# Reading side-chain swaps in a minibinder against RNA 2',3'-cyclic phosphodiesterase

The surface covered by this 78-residue minibinder consisted mostly of strands and loops on an RNA 2',3'-cyclic phosphodiesterase from Bacillaceae. It offered a patch of aromatic side chains, several charged groups and stretches of exposed backbone. All structures and binding outcomes here were computational predictions, not measured in any experiment.

Target sequence: MHYFLAIPLPNEVKQQLHAFISEWKAPFRLFVHEADYHITLAFLGRATETERKQIAALMPDVIQRHRVFSLQLSEVYSFGSRILWYGVKEEPCLFSLRQDVYDVCRQIGFSLDARPFTPHITLAKKWNGSFPFSLETYPRKIEGEDIRFFVHDVVLYETHMDQTPKYKPLMRFPLS

Starting binder sequence: GNDDEKDDGGGFKGLNPKEKSRQDVQVLAIKKKFGYSVATLKQYANYILDAIAKGKFDAKDLSKEALAFVKEIAALPQ

Folding the sequences together gives this model.
């Protein structure tokens, strides 16, 4: 059982992302379910009941120090044919929030990815077409005004690989 | 192994080391394209160079152009 801390997306944003990627009609092996779209702050992997209780005890006060802020989506990118993702424009409030989440998790004892933060929303994985994948054949951005939304919460998710949607919200930590 | 069957919480992990270094350079280029701050770009560039220096990435896994790009970003004035 795996756990991660993430920013949930508003339902309207999830619906826009789903509609956008569905119009591609692209043969990816795995599409992330609409209800599972999110921005990961910290992937924890396995987490014991004791560690999850420590998250519940320490995280609320740390998250409450952060005021609600907005994010703006940029456009879609891919890593070769393996991962399709939507980018997020730089927001210093998001980076500050993520650092505080990392600090709490490291204090608890989690070993976290040291790669610098790249906020993103994973849409699909593993191109399964009979021809090479080329991002240039697809629209890179949802049409219309840039998508912007407010960050109100950080959520601890539990992963259930045999379910669709597979990410169950366990704990919610509101910003101020 | 078959990386598409592992849960990573929507992350970028599970790539082999060669792909990781190329992926990191690609992310740096994307961030620059979208006008990420010099401080944020330098942080990522320095992470890549430190990973090379510590032997976590082999510099030979990057083209001369990719490595030069990373070094150029790391050297930007604040």
């Amino acid at each position: 059982m795996h756990y991660f801390l993430a920013i949930p997306l508003p339902n309207e944003v999830k619906q826009q992302l789903h509609a956008f990627i569905s119009e591609w009609k692209a043969p990816f092996r795995l599409f992330v379910h609409e209800a599972d779209y999110h921005i990961t702050l910290a992937f924890l992997g396995r987490a014991t009941e004791t560690e999850r209780k420590q998250i519940a005890a320490l995280m609320p006060d740390v998250i409450q120090r952060h005021r609600v802020f907005s994010l703006q989506l940029s456009e879609v990118y891919s890593f070769g044919s393996r991962i399709l993702w939507y980018g997020v424009k730089e927001e210093p409030c998001l980076f500050s929030l993520r650092q505080d989440v990392y600090d709490v998790c490291r204090q608890i004892g989690f070993s976290l990815d040291a790669r610098p933060f790249t906020p993103h929303i994973t849409l699909a994985k593993k191109w399964n077409g009979s021809f090479p994948f080329s991002l240039e054949t697809y629209p890179r951005k949802i049409e219309g005004e840039d998508i912007r939304f407010f960050v109100h919460d950080v959520v601890l998710y539990e992963t259930h690989m045999d379910q669709t949607p597979k990410y169950k919200p366990l704990m919610r930590f509101p910003l101020s | 192994g078959n990386d598409d069957e592992k849960d990573d919480g929507g992350g970028f992990k599970g790539l082999n080391p060669k792909e990781k270094s190329r992926q990191d350079v690609q992310v740096l280029a994307i961030k620059k394209k979208f006008g990420y701050s010099v401080a944020t770009l330098k942080q990522y560039a320095n992470y890549i160079l430190d990973a090379i220096a510590k032997g976590k990435f082999d510099a030979k896994d990057l083209s001369k152009e990719a490595l030069a790009f990373v070094k150029e970003i790391a050297a930007l004035p604040q």

In the starting model, the binder's first helix lay across the target's Tyr77, Phe79 and Trp85. The loop after it met the target around Glu90 and Phe95, and the second helix ran beside the target loop carrying Arg115 and Pro116. A long N-terminal loop of the binder reached toward the target's His38, His120 and Lys125. This design served as the first running best.

## 1. D8Q

The swap D8Q left the ranking about where it was. In the binder's N-terminal loop, Asp8 had formed a salt bridge with the target's Lys125. The neutral Gln8 instead hydrogen-bonded to the target's His2, rested against Phe43 and made a backbone hydrogen bond to Thr159. Nearby, binder Asp3 lost its salt bridge to target Arg82, and binder Asp7 let go of Thr159. Gains and losses may have balanced, and the swap was not kept.

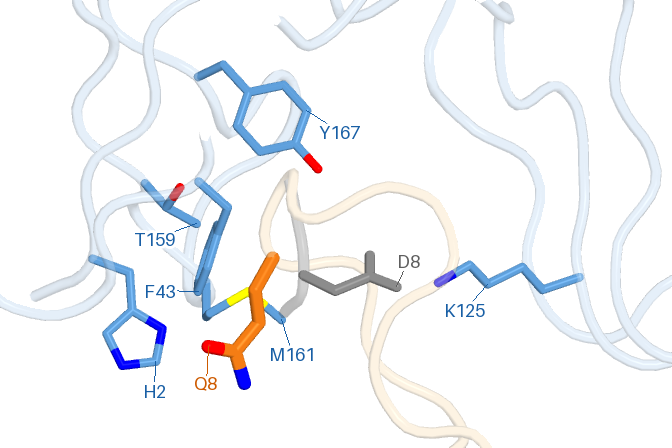
D8Q, with the old side chain in gray, the new one in orange and target residues, including His2, Phe43, Lys125 and Thr159, in blue. Dashes in these pictures mark polar contacts in a single prediction; the text follows the consensus of the predictions, so the two can differ.

## 2. D8P

Proline at the same position, D8P, ranked worse than the running best. Pro8 traded the Lys125 salt bridge for packing against the target's Phe4, Phe43 and Tyr167 and backbone hydrogen bonds to its His38 and Thr40. The pose shifted, and binder Asp7 lost contact with target Thr159 and Met161. Proline restricts the backbone, so the loop may have paid more to rearrange than the new contacts returned.

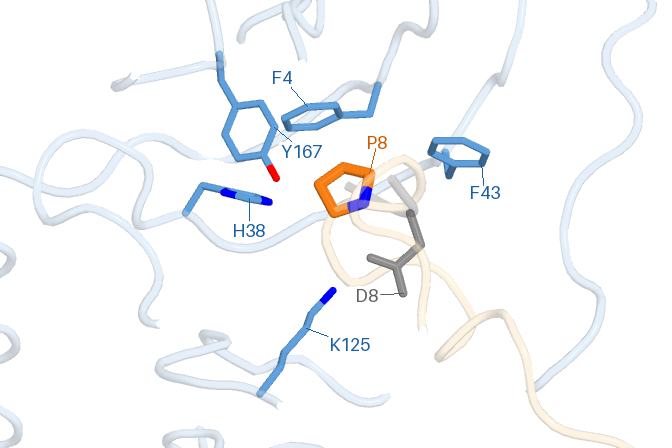
D8P beside the target's Phe4, His38, Phe43, Lys125 and Tyr167.

## 3. Y44L

The Y44L candidate scored about level with the running best and was set aside. Tyr44, in the binder's second helix, had leaned on the target's Arg115 and Pro116, whereas the smaller leucine reached only Pro116. Binder Gln43 also came against Pro116, while binder Leu15 left target Arg82. An aromatic ring therefore seemed dispensable here.

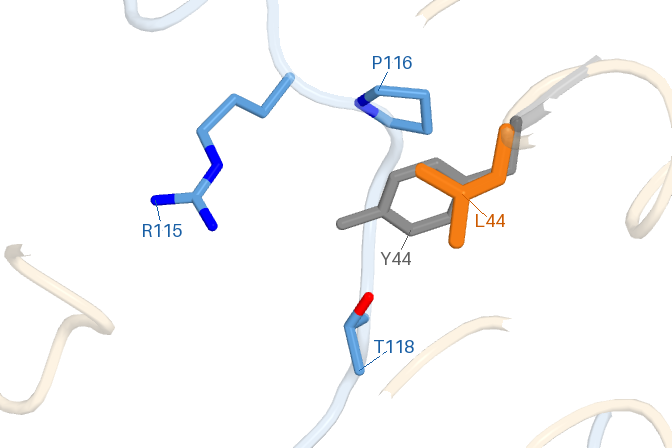
Y44L near the target's Arg115, Pro116 and Thr118.

## 4. T40H

With T40H, the design came out far behind in the prediction. The binder's Thr40, in the second helix, had hydrogen-bonded to the target's Glu90. The histidine variant could not be placed reliably on the target, so its contacts were unknown. One plausible reading is that a bulky ring did not fit where a small hydroxyl-bearing side chain had met the carboxylate.

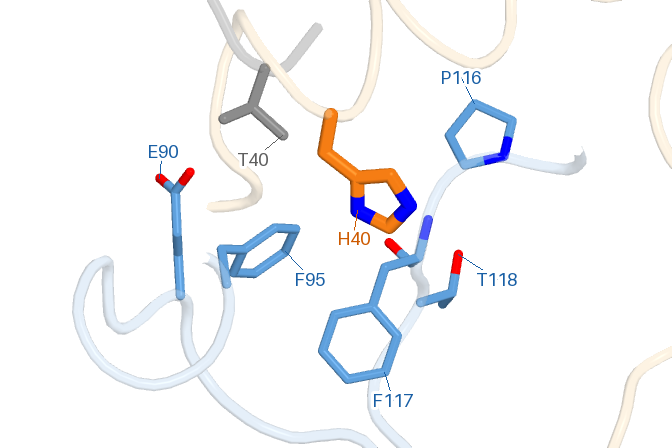
The T40H variant laid onto the earlier design's pose, with the target's Glu90, Phe95 and Pro116 to Thr118.

## 5. N2D

N2D made no appreciable difference to the ranking and was not carried forward. Asn2, at the tip of the binder's N-terminal loop, had only grazed the target's Arg29 and Lys126, and Asp2 found no lasting partner. The position probably lay too far out for an added charge to matter.

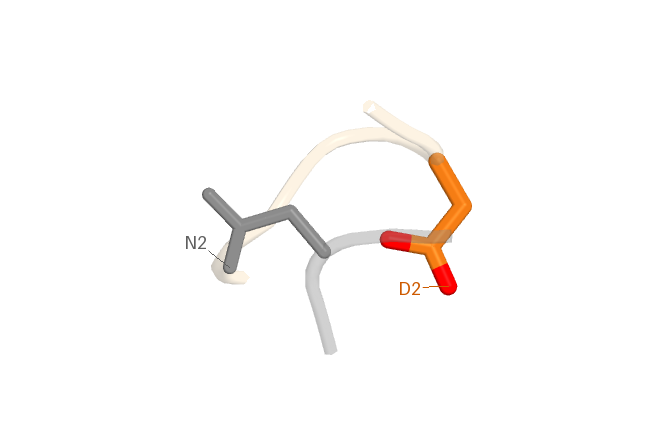
N2D, with the old binder laid onto the new pose and no target residue close enough to be drawn.

## 6. Q23R

The candidate carrying Q23R was predicted to bind more weakly than the running best. Gln23, in the binder's first helix, had rested on the target's Phe79. Arginine kept that contact but also pressed against the target's Arg115, bringing positive charges together. Repulsion was a likely cost, though other contacts moved too: binder Gly14 gained a backbone hydrogen bond to target Arg82, for example, and binder Ser37 lost a hydrogen bond to target Glu90.

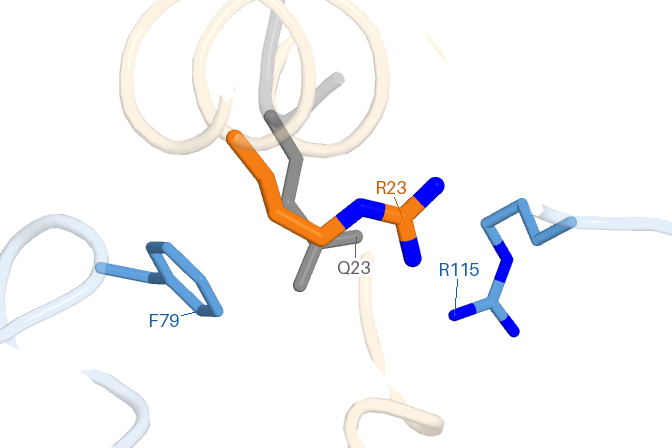
Q23R with the target's Phe79 and Arg115.

## 7. K31W

K31W ranked far worse than the running best. From the first helix, binder Lys31 had lain along the target's Thr118, hydrogen-bonding to it and to the backbone of Phe117. Tryptophan gave up those bonds and settled against the target's Phe95 and Pro116. The added hydrophobic contact apparently could not replace a flexible side chain that delivered an amino group to the oxygens of this loop.

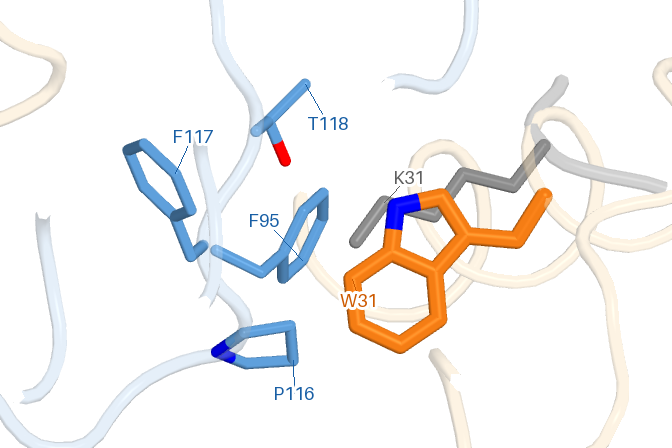
K31W among the target's Phe95, Pro116, Phe117 and Thr118.

## 8. Y47G

Removing a side chain through Y47G produced a far poorer predicted binder. Tyr47, in the binder's second helix, had covered the target's Ala114, Arg115 and Pro116, and glycine held none of them. The hydrogen bond from binder Lys31 to target Thr118 also disappeared, as did the salt bridge from binder Asp3. Both the lost packing and glycine's tendency to destabilize helices could have contributed.

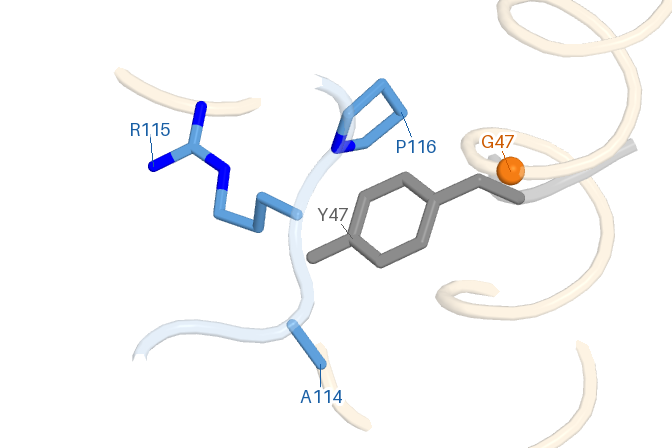
Y47G opposite the target's Ala114, Arg115 and Pro116.

## 9. Y36L

The Y36L candidate scored far below the running best. In the loop between the binder's first and second helices, Tyr36 had hydrogen-bonded to the backbone of the target's Val88 while nestling against Lys89, Glu90 and Phe95. With leucine, the modeling gave no trustworthy arrangement of the complex. Leucine lacks both the flat ring and the hydroxyl, which suggested that hydrophobicity alone was not enough here.

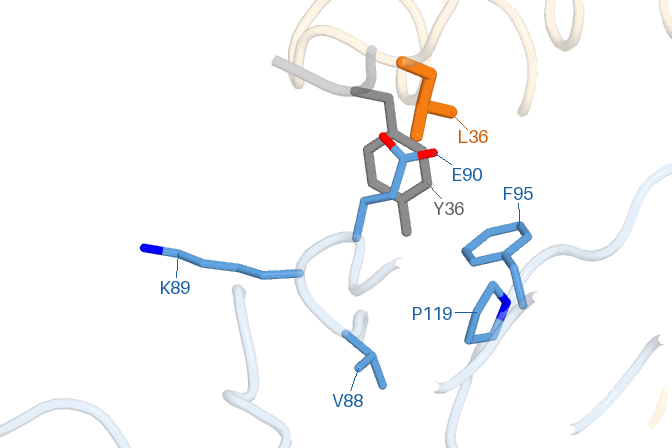
Y36L with the target's Val88, Lys89, Glu90, Phe95 and Pro119.

## 10. F57Y

Adding a hydroxyl through F57Y put the design ahead in the prediction. Phe57, in a later binder loop, had made no consistent contact with the target, and Tyr57 just brushed the target's Arg115. Binder Lys20 no longer sat close to that like-charged arginine, although binder Asp3 lost its salt bridge to target Arg82. A polar tip may have suited the arginine's surroundings, but so light a contact did not fully explain the gain. This candidate became the running best.

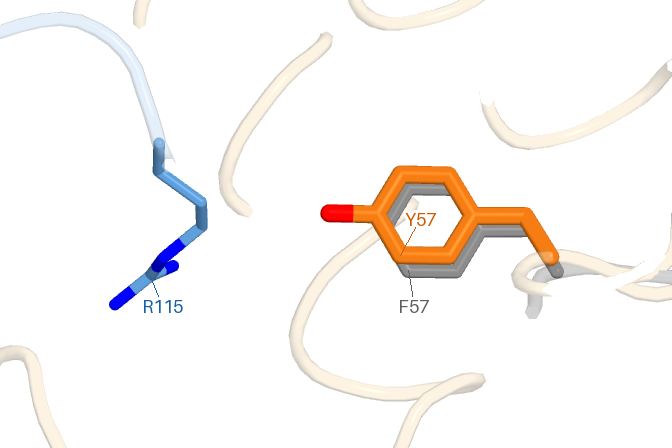
F57Y near the target's Arg115.

## 11. Y44I

Y44I, made on the design carrying Tyr57, ranked worse than that running best. Here both tyrosine and isoleucine touched only the target's Pro116, and the binder's N-terminal loop even gained contacts with target Lys126 and Lys166. The contacts thus did not explain the decline. Since leucine had been tolerated earlier, isoleucine's branching next to the backbone may have sat less comfortably in the helix.

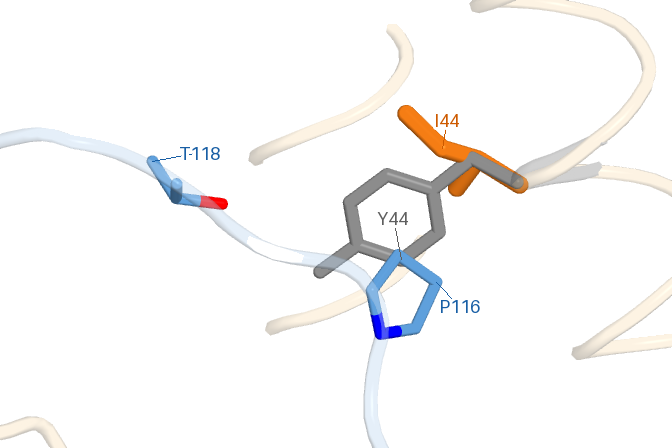
Y44I beside the target's Pro116 and Thr118.

## 12. F34M

The swap F34M yielded a better predicted binder. At the end of the binder's first helix, Phe34 had lain against the target's Ser74, Glu75 and Tyr77. Methionine kept Ser74 and Tyr77, left Glu75 and reached Trp85 and Gly87, perhaps because a flexible chain followed the strand surface better than a rigid ring.

Elsewhere, binder Thr40 gained packing against target Glu90, while binder Asp7 and Gln26 lost hydrogen bonds. Met34 joined Tyr57 in the running best.

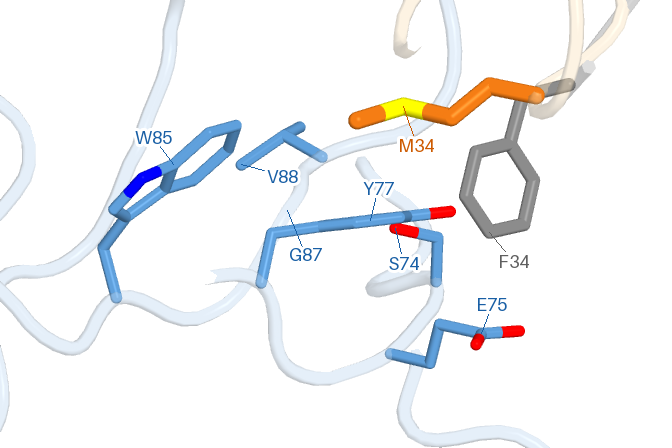
F34M with the target's Ser74, Glu75, Tyr77, Trp85 and Gly87.

## 13. G11L

With G11L, the design was predicted to bind more tightly than the running best. Gly11, in the binder's N-terminal loop, had only skimmed the target's Ile83 and His120. Leucine fitted against both, as well as Phe79 and Trp85, and its backbone hydrogen-bonded to the target's Arg82. Covering this largely nonpolar patch with an aliphatic side chain was the likeliest source of the gain.

The neighbors adjusted too: binder Phe12 left Phe79, while binder Leu15 and Gln23 picked up contacts with Arg82. Leu11 was carried forward with Met34 and Tyr57.

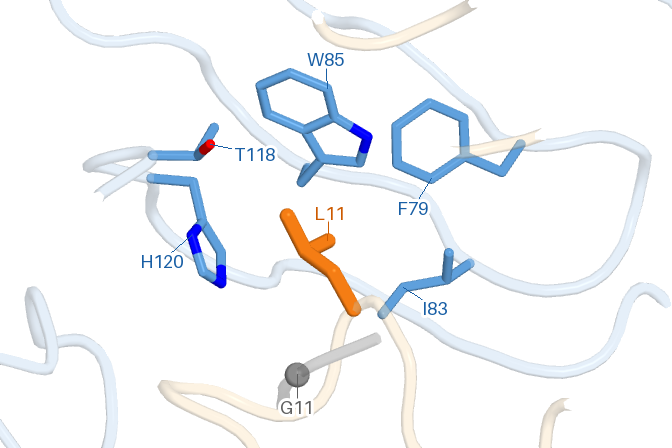
G11L, with the old binder laid onto the new pose, among the target's Phe79, Ile83, Trp85, Thr118 and His120.

## 14. K6F

K6F came out roughly even with the running best. Lys6, in the binder's N-terminal loop, had no regular partner on the target, whereas phenylalanine touched the target's Met161. An isolated hydrophobic contact on a presumably mobile loop seemed to add little, and Lys6 was retained.

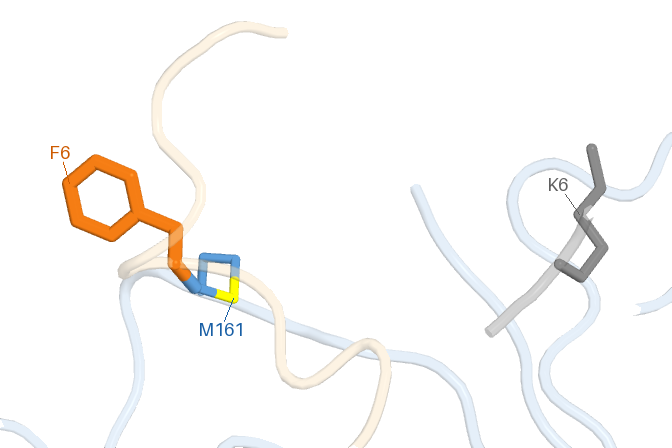
K6F and the target's Met161, with the old binder laid onto the new pose.

## 15. Y44Q

The Y44Q candidate ranked about the same as the running best and was not adopted. In this design, binder Tyr44 had touched the target's Arg115 and Pro116, and glutamine kept only Pro116. Binder Leu11 gained contact with target Thr118, and binder Thr40 with target Phe95. Like leucine, glutamine suits helices and is unbranched next to the backbone, which fitted the idea that shape mattered more than polarity here.

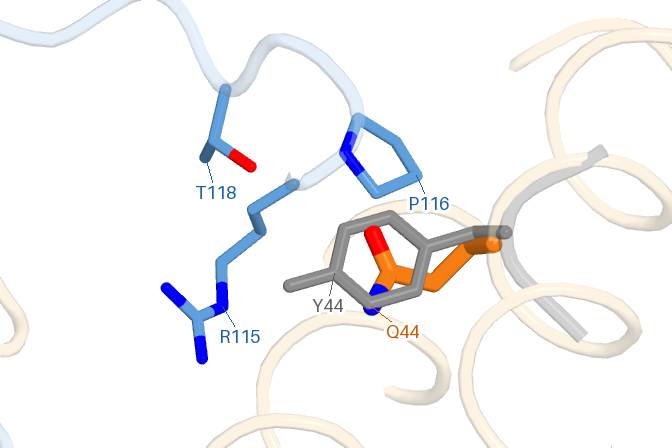
Y44Q next to the target's Arg115, Pro116 and Thr118.

## 16. Y36D

Y36D fell far behind the running best in the prediction. It removed the binder tyrosine that had bonded to the target's Val88 backbone and lain against Lys89, Glu90 and Phe95, and no dependable pose emerged. Aspartate may have been repelled by Glu90, but neutral leucine had also fared very badly, so loss of the tyrosine itself was the simpler explanation.

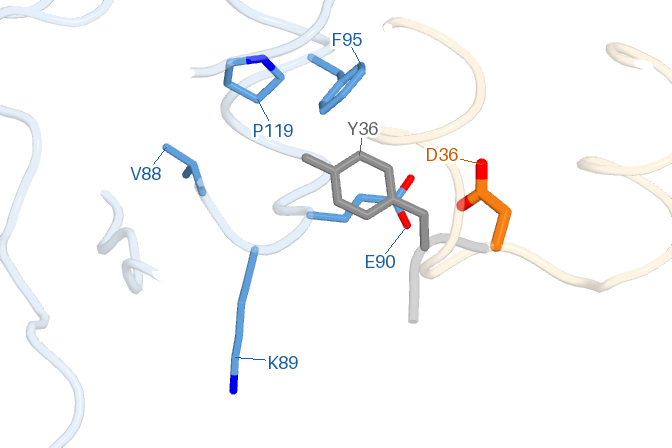
The Y36D variant laid onto the earlier design's pose, with the target's Val88, Lys89, Glu90, Phe95 and Pro119.

## What the predictions favored for this target

The best design overall was candidate 13, which combined G11L, F34M and F57Y. It ranked far better than the start, and its interface was predicted with confidence.

Final binder sequence: GNDDEKDDGGLFKGLNPKEKSRQDVQVLAIKKKMGYSVATLKQYANYILDAIAKGKYDAKDLSKEALAFVKEIAALPQ

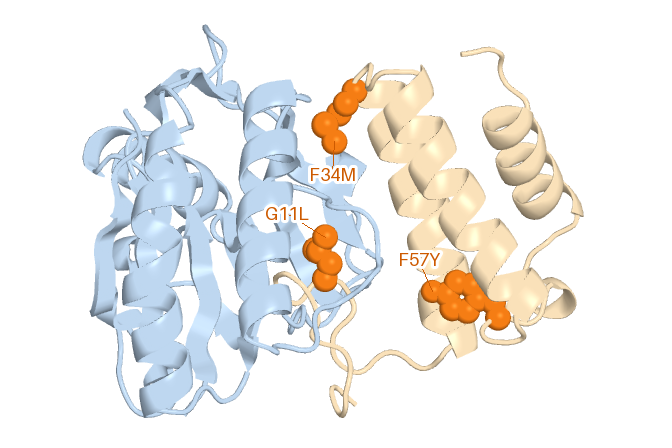
The whole final complex, with the target in pale blue, the binder in pale orange and the side chains that differ from the start as orange spheres.

Over the target's strands, the predictions favored aliphatic side chains: leucine at binder position 11 against Phe79, Ile83, Trp85 and His120, and methionine at 34, which in the final model lay against Ser74 and Tyr77. The binder's Val27 and Ile30 covered the same face, though neither was varied.

Along the target's loops, the predictions favored side chains that combined close fit with polar groups. These were lysine at binder position 31 for the target's Phe117 backbone and Thr118, tyrosine at 36 for its Val88 backbone and the surface around Glu90, and threonine at 40 for Glu90 itself. Tyrosine was also preferred at 47, covering target Arg115 and Pro116, and at 57, where it hydrogen-bonded to Arg115 in the final model. Binder position 44 accepted tyrosine, leucine or glutamine, and the swaps at 2 and 6 mattered little.

The predictions argued most strongly against replacing the binder's Tyr36, stripping its Tyr47 to glycine, or putting bulky rings at 31 or 40. They also disfavored proline at 8, isoleucine at 44, and a positively charged arginine at 23 beside the target's Arg115.